Mutating a nanobody against a PadR domain

The target was an archaeal transcription regulator PadR N-terminal domain-containing protein.

Target sequence: MKRGRPVSSQIRQNIIEILYFLGKSYGYDIYKVYMAVFPKITMRSVYYQLRKGVELEELKVERVIKEKGNYSWGSEAEKIYYKLGANAKPSGDKRIREYLEKIGKHGKD

Starting nanobody, numbered sequentially along the chain: QVQLQESGGGLVQPGGSLRLSCAASGTIFELLALGWYRQAPGKERELVASISSEDRPMYAESVEGRFTISRDNVKNTLYLQMNSLKPEDTAMYYCRDILAPSWGQGTQVTVSS

In silico complex, binder last:
């Protein structure tokens, strides 16, 4: 009898679903959507699963961009943008669709 | 940093068409998931349509089949083609990076009988 999917595998699948709806995105934006839709995780978990996803060809690095910002460790950061890779199997998780439909009601003006 | 400016609104009869434009300034337009939102008087703002940075669209049920979202990454412009307009489509329309915290001025669409 096969056990259910490991937790880390489910986290990566959730990231795949987020990228399905966004297209291309970077770790912090993926993390923000993740925290709004799914059970709590850490930023470290997101980066681990992004790296693992690239190894498994479920994700692909689209572009690395240096951007200015007010980061705790400096005035510049690399943003690594990801997209779905050839081995991704998104299902179109409607929890993400529902979130995207709701955020316009609560955004700052 | 991306700045977005809506245009193309106006007064139109029921059944008519309008095409809204959203011009972007900035260098990363093609990386953004973008959306059109609307707000009718006395109502909450609602998502009308979105398009991923891989060009996958998503529509509210109330506009599916009548509205078409598209993007032109060469011109850095997002579009909303609105056909078969109804009085209930009357609203201020906004474009936005769907994850951004702020809103533009919008463009008014009025469908009068």
């Amino acid at each position: 009898m096969k056990r259910g999917r490991p937790v880390s595998s489910q986290i990566r699948q959730n990231i795949i679903e987020i990228l399905y709806f966004l297209g291309k995105s970077y770790g912090y934006d993926i993390y923000k959507v993740y925290m709004a839709v799914f059970p709590k995780i850490t930023m470290r978990s997101v980066y681990y699963q992004l790296r693992k996803g690239v190894e498994l060809e479920e994700l692909k690095v689209e572009r690395v961009i240096k951007e200015k910002g007010n980061y705790s460790w400096g005035s510049e950061a690399e943003k690594i943008y990801y997209k779905l890779g050839a081995n991704a199997k998104p299902s179109g998780d409607k929890r993400i669709r529902e979130y995207l439909e709701k955020i316009g009601k609560h955004g700052k003006d | 940093q991306v700045q977005l400016q809506e245009s193309g609104g106006g007064l139109v009869q029921p059944g008519g068409s309008l095409r809204l434009s959203c011009a972007a300034s900035g260098t990363i337009f093609e990386l953004l998931a973008l959306g059109w939102y609307r707000q009718a008087p006395g109502k909450e703002r609602e998502l009308v349509a979105s398009i991923s940075s891989e060009d996958r669209p998503m529509y509210a049920e109330s506009v599916e089949g009548r509205f078409t979202i598209s993007r032109d990454n060469v011109k850095n412009t997002l579009y909303l083609q609105m056909n078969s307009l109804k009085p209930e489509d009357t609203a201020m329309y906004y474009c936005r990076d769907i994850l951004a915290p702020s809103w533009g001025q919008g463009t008014q669409v009025t469908v009068s009988s």

All structures and effects on binding described here were computed, and none was measured.

With S53G, in CDR2, the binder's predicted hold on the target loosened greatly. S53 had hydrogen-bonded to the backbone of target L22 and K24, using its own backbone in one bond to L22, and had rested against K24. The variant could not be placed reliably on the target. Glycine has no side chain and frees the backbone, so it may have unsettled a loop that needed a definite shape.

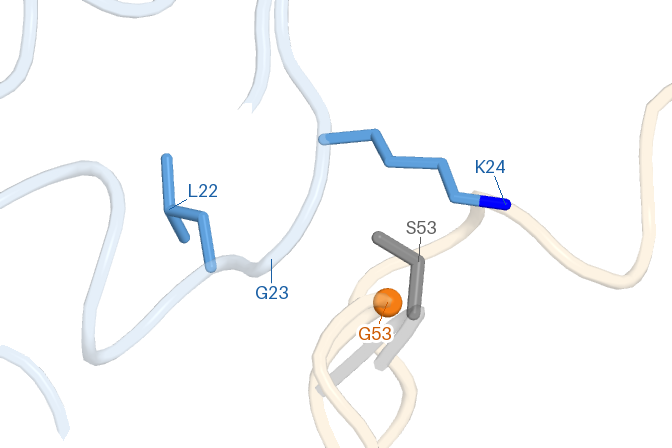
S53G overlaid on the earlier pose near target L22, G23 and K24, with the old side chain gray, the new one orange and target residues blue. Here and below, any dashes link polar atoms that lie close in one sampled model; the discussion ignores those that don't recur across predictions.

The CDR1 mutation L31M left predicted affinity about as it was. Leucine had lain against target K24 and Y81, and the longer, more flexible methionine also reached E62, R63 and I65. Touching more of the target brought no evident benefit, and the starting design remained the incumbent.

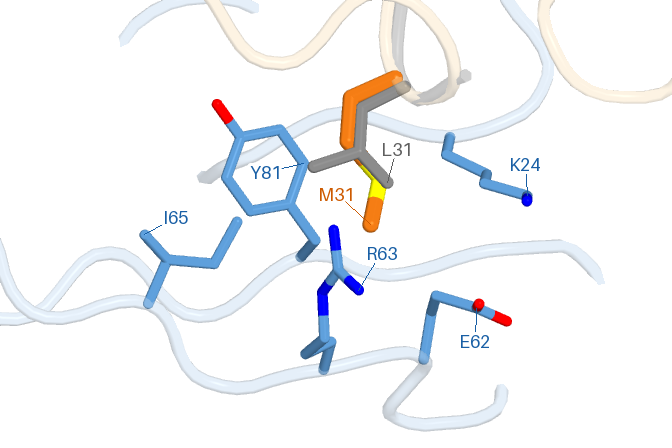
L31M beside target K24, E62, R63, I65 and Y81.

For M58F, in CDR2, the result was improved predicted binding. Methionine had touched target F21, R97 and L100, whereas phenylalanine settled against Y20 and F21. Binder L31 also gained contact with target R63. A rigid aromatic ring plausibly suited the neighboring aromatic residues on this target helix better than a flexible chain did. This variant became the incumbent.

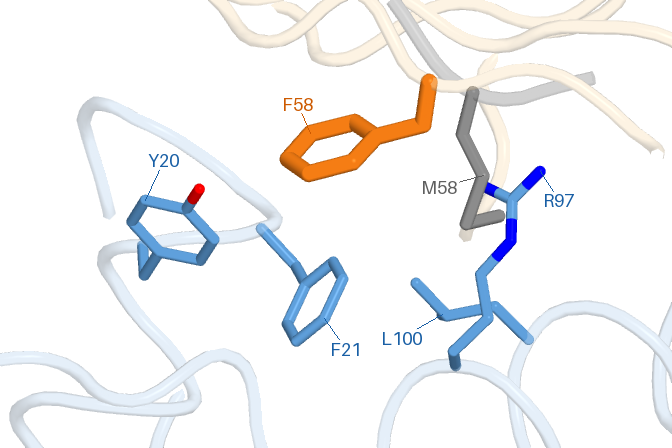
M58F with target Y20, F21, R97 and L100.

Given S52T, also in CDR2, the variant was expected to fall short of the incumbent in binding. Serine had sat against target L22, and threonine touched F21 as well. Its extra methyl group may have crowded a spot where the loop ran close to the target. S52 was kept.

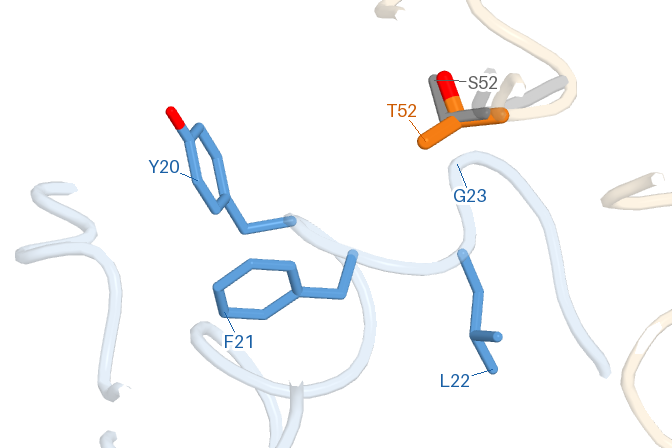
S52T next to target Y20, F21, L22 and G23.

The binder was next changed by L31I, and what followed was impaired predicted binding. Leucine had met target K24, R63 and Y81, but isoleucine kept only Y81, and binder L99 lost its contact with target D29. Isoleucine is as hydrophobic as leucine and methionine but branches closer to the backbone, so shape was the likelier problem. L31 stayed.

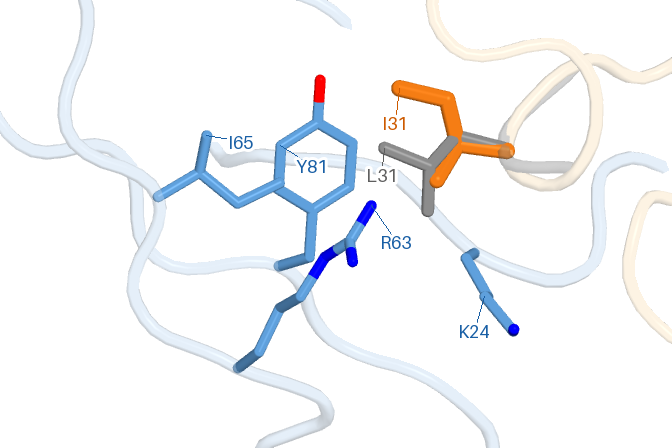
L31I among target K24, R63, I65 and Y81.

With L99N, in CDR3, the modelled grip on the target became much weaker. Leucine had nestled against target L22, D29 and V33. Asparagine gave up that packing for a hydrogen bond to D29. A polar group must shed water to form such a bond, and the gain apparently fell well short of repaying the lost hydrophobic contact. The mutation was dropped.

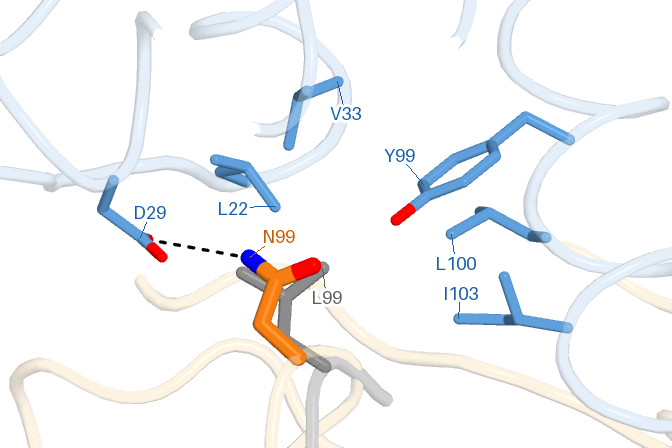
L99N facing target L22, D29 and V33.

The mutation S52L sharply weakened predicted affinity. Where serine had fitted against target L22, leucine left the complex without a dependable arrangement. A hydrophobic partner for L22 might seem attractive, but this result and S52T together suggested that there was little room for one. Serine again stayed.

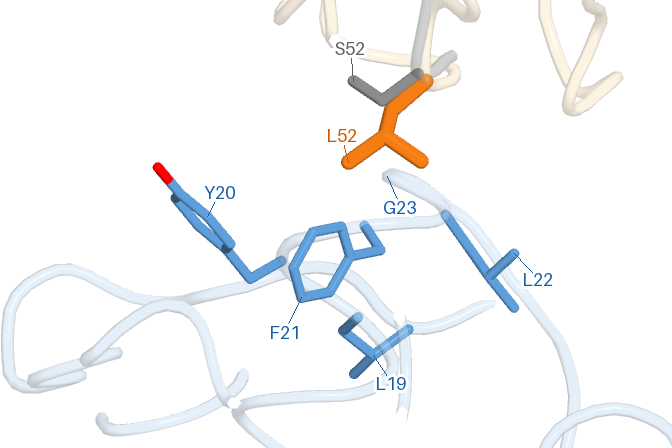
S52L superimposed on the earlier pose near target Y20, F21, L22 and G23.

For S52M and Y59K together, both in CDR2, the verdict was far poorer predicted binding. In the incumbent, S52 touched target L22 and Y59 only grazed target R97; the variant had no trustworthy placement. Methionine fitted the pattern of excess bulk at position 52, and lysine may have put a positive charge near R97, but their effects could not be separated. Neither was kept.

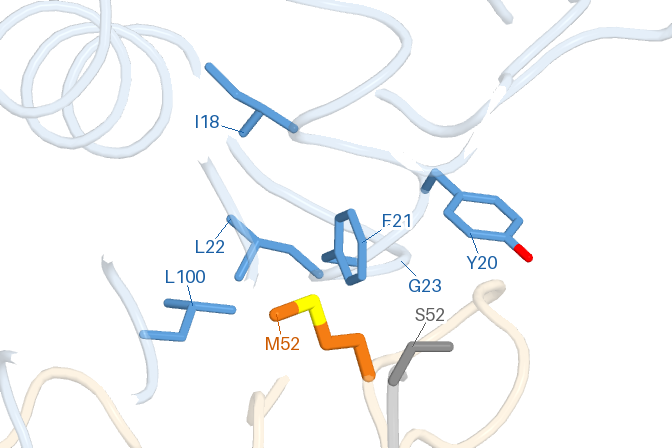
S52M overlaid on the earlier pose near target Y20, F21, L22 and G23.

Given L31F and F58K, the variant was expected to bind far less well than the incumbent. L31 had contacted target K24, R63 and Y81, and F58 had contacted target Y20 and F21. No convincing complex emerged. A stiff ring may have been awkward at position 31, and lysine removed the aromatic partner at position 58, so either or both could have been responsible. Both were discarded.

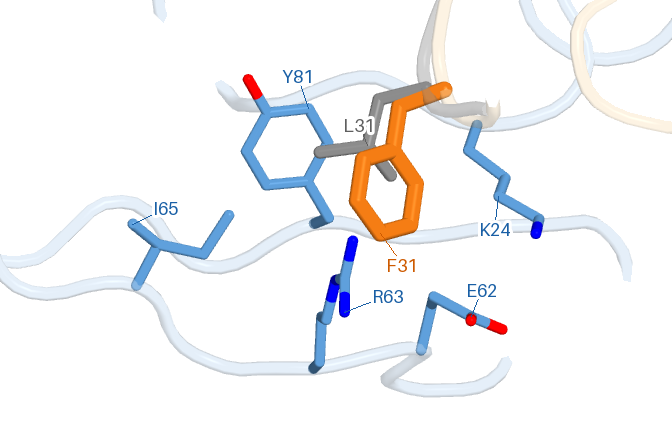
L31F superimposed on the earlier pose near target K24, R63, I65 and Y81.

The binder was then changed by F58N alone, with a large predicted loss of binding. The ring that had lain against target Y20 and F21 gave way to a short polar amide, and the binder's position became uncertain. Since methionine had served here and phenylalanine had served better, this patch appeared to need a sizeable nonpolar side chain. F58 was retained.

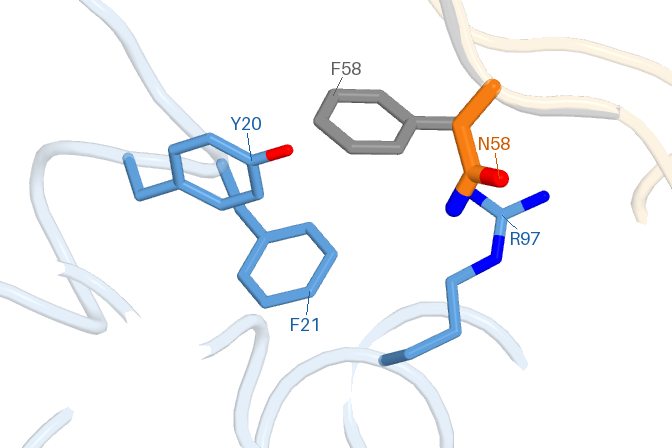
F58N overlaid on the earlier pose beside target Y20, F21 and R97.

With Y59E, the predicted hold on the target loosened. Glutamate might have been expected to pair with target R97, but like tyrosine it only brushed that residue, and no salt bridge formed. Elsewhere, binder L31 lost contact with target R63. The local contacts did not explain the decline, and Y59 stayed.

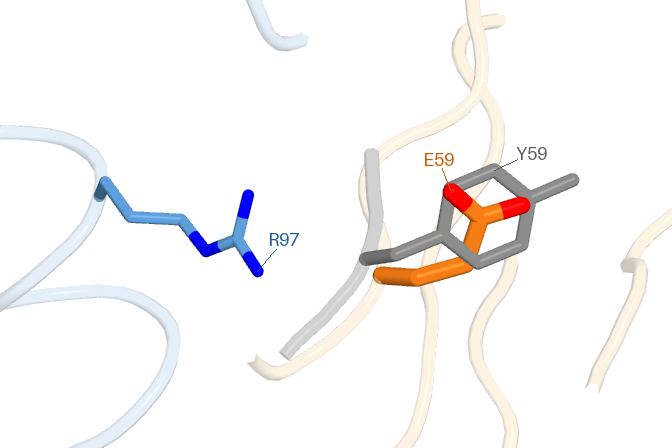
Y59E near target R97.

The CDR3 mutation I98P greatly reduced predicted affinity. Isoleucine had touched both target L22 and L100, while proline reached only L100. Proline also restricts the backbone and lacks an amide hydrogen, so a distorted CDR3 may have mattered more than the missing contact. The incumbent was unchanged.

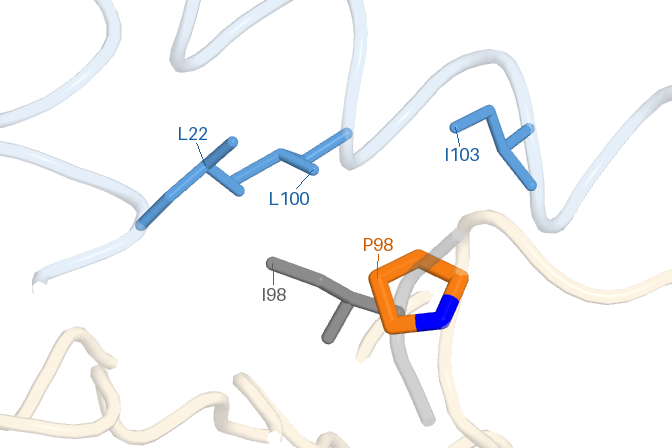
I98P with target L22, L100 and I103.

For Y59G combined with I98Y, the outcome was poorer predicted binding. G59 made a backbone hydrogen bond to target R97, and Y98 kept contact with target L22 and L100. In the binder's framework, Y37 gained a hydrogen bond to the backbone of target L100, and R45 met target G104. However, binder L99 came away from target L22 and V33. The bulky tyrosine may have displaced its neighbor, although glycine could also have contributed to the decline. Neither mutation was carried forward.

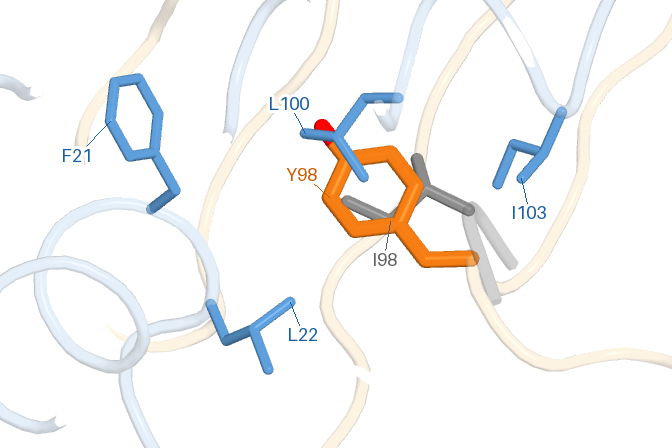
I98Y among target F21, L22, L100 and I103.

Given E54R, in CDR2, the variant was expected to trail the incumbent in binding by a wide margin. Glutamate had rested against target G23 and K24 and formed a salt bridge with K24, despite lying near the like-charged target E62. With arginine, no reliable binding geometry was found. Reversing the charge probably turned attraction to K24 into repulsion, which the nearby E62 did not offset. E54 was kept.

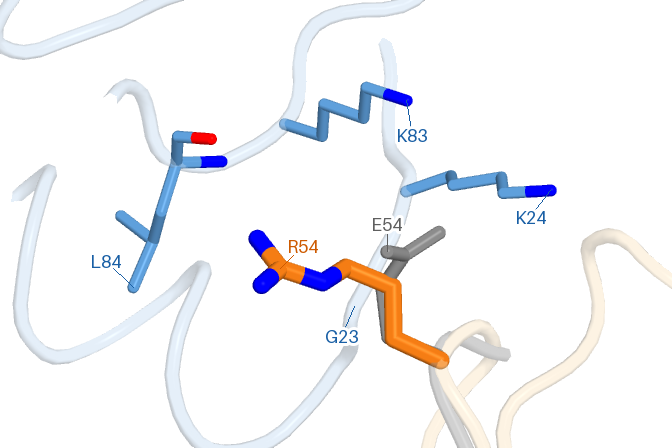
E54R superimposed on the earlier pose near target G23, K24 and K83.

The binder was changed by L32K and I98V together, and what followed was enhanced predicted binding. Position 32, in CDR1, had no persistent target contact as either leucine or lysine. V98 kept target L100 but no longer reached L22, while binder L31 gained target I65. Position 98 could evidently do without L22, which supported the backbone explanation for proline. The contacts did not clearly account for the improvement, and neither mutation could be credited alone. The pair was carried into the new incumbent.

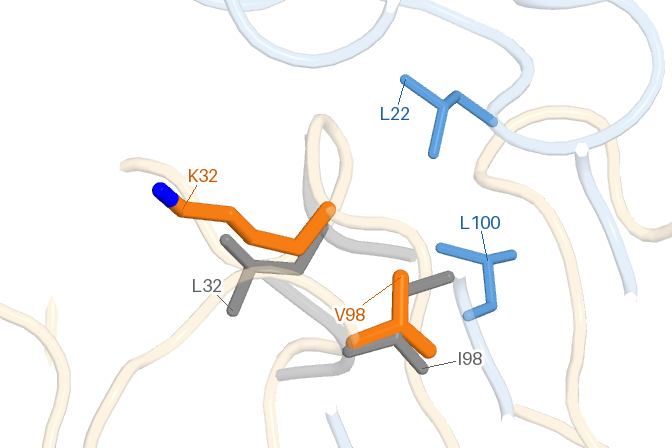
I98V and L32K, shown with target L22 and L100.

With S53A, the predicted hold on the target was essentially unchanged. Alanine kept the backbone-to-backbone hydrogen bond with target L22 and lay against G23 and K24. The serine hydroxyl's bonds disappeared, as did the contact between binder L31 and target K24. The hydroxyl thus seemed dispensable, and the earlier result with glycine more likely reflected added flexibility or the absence of any side chain. The incumbent, with S53, stayed.

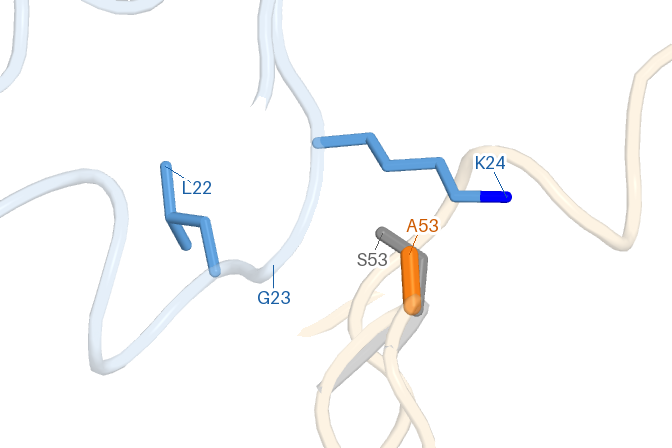
S53A beside target L22, G23 and K24.

The best design overall carried L32K, M58F and I98V. It was predicted to bind far better than the starting nanobody, and its interface was modelled with confidence.

Final sequence: QVQLQESGGGLVQPGGSLRLSCAASGTIFELKALGWYRQAPGKERELVASISSEDRPFYAESVEGRFTISRDNVKNTLYLQMNSLKPEDTAMYYCRDVLAPSWGQGTQVTVSS

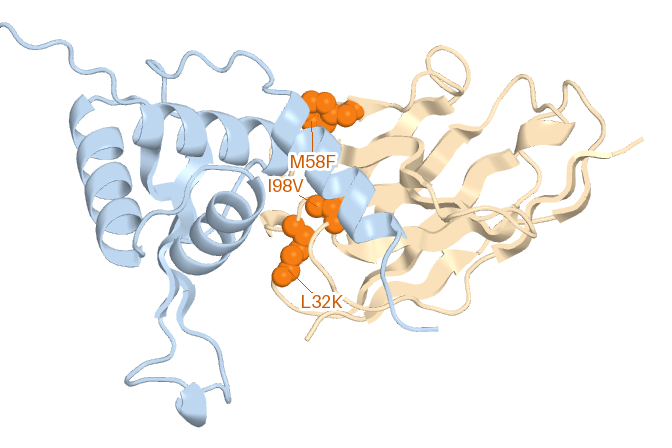
The final complex, with the target pale blue, the binder pale orange and the side chains changed by L32K, M58F and I98V as orange spheres.

Taken together, the predictions favored a binder that gripped the target from Y20 to K24 with CDR2 and flanked that stretch with hydrophobic side chains. Binder position 58 did best with phenylalanine against target Y20 and F21, and position 99 preferred leucine to asparagine against L22 and V33. Position 31 accepted leucine or methionine near target K24 and Y81. Valine at 98, against target L100, was favored in company with K32. Within CDR2, the predictions favored a small serine at 52, serine or alanine at 53 with its backbone bonded to target L22, glutamate at 54 opposite target K24, and keeping tyrosine at 59. The salt bridges from binder E30 to target R63 and from binder E44 to target K105 were present in the final model but were never tested.

The predictions argued against added bulk at binder position 52, glycine at 53, a positive charge at 54, isoleucine at 31, proline at 98, and short polar side chains at 58 or 99. Extra contacts or hydrogen bonds did not reliably improve predicted binding, especially when they came at the expense of hydrophobic packing.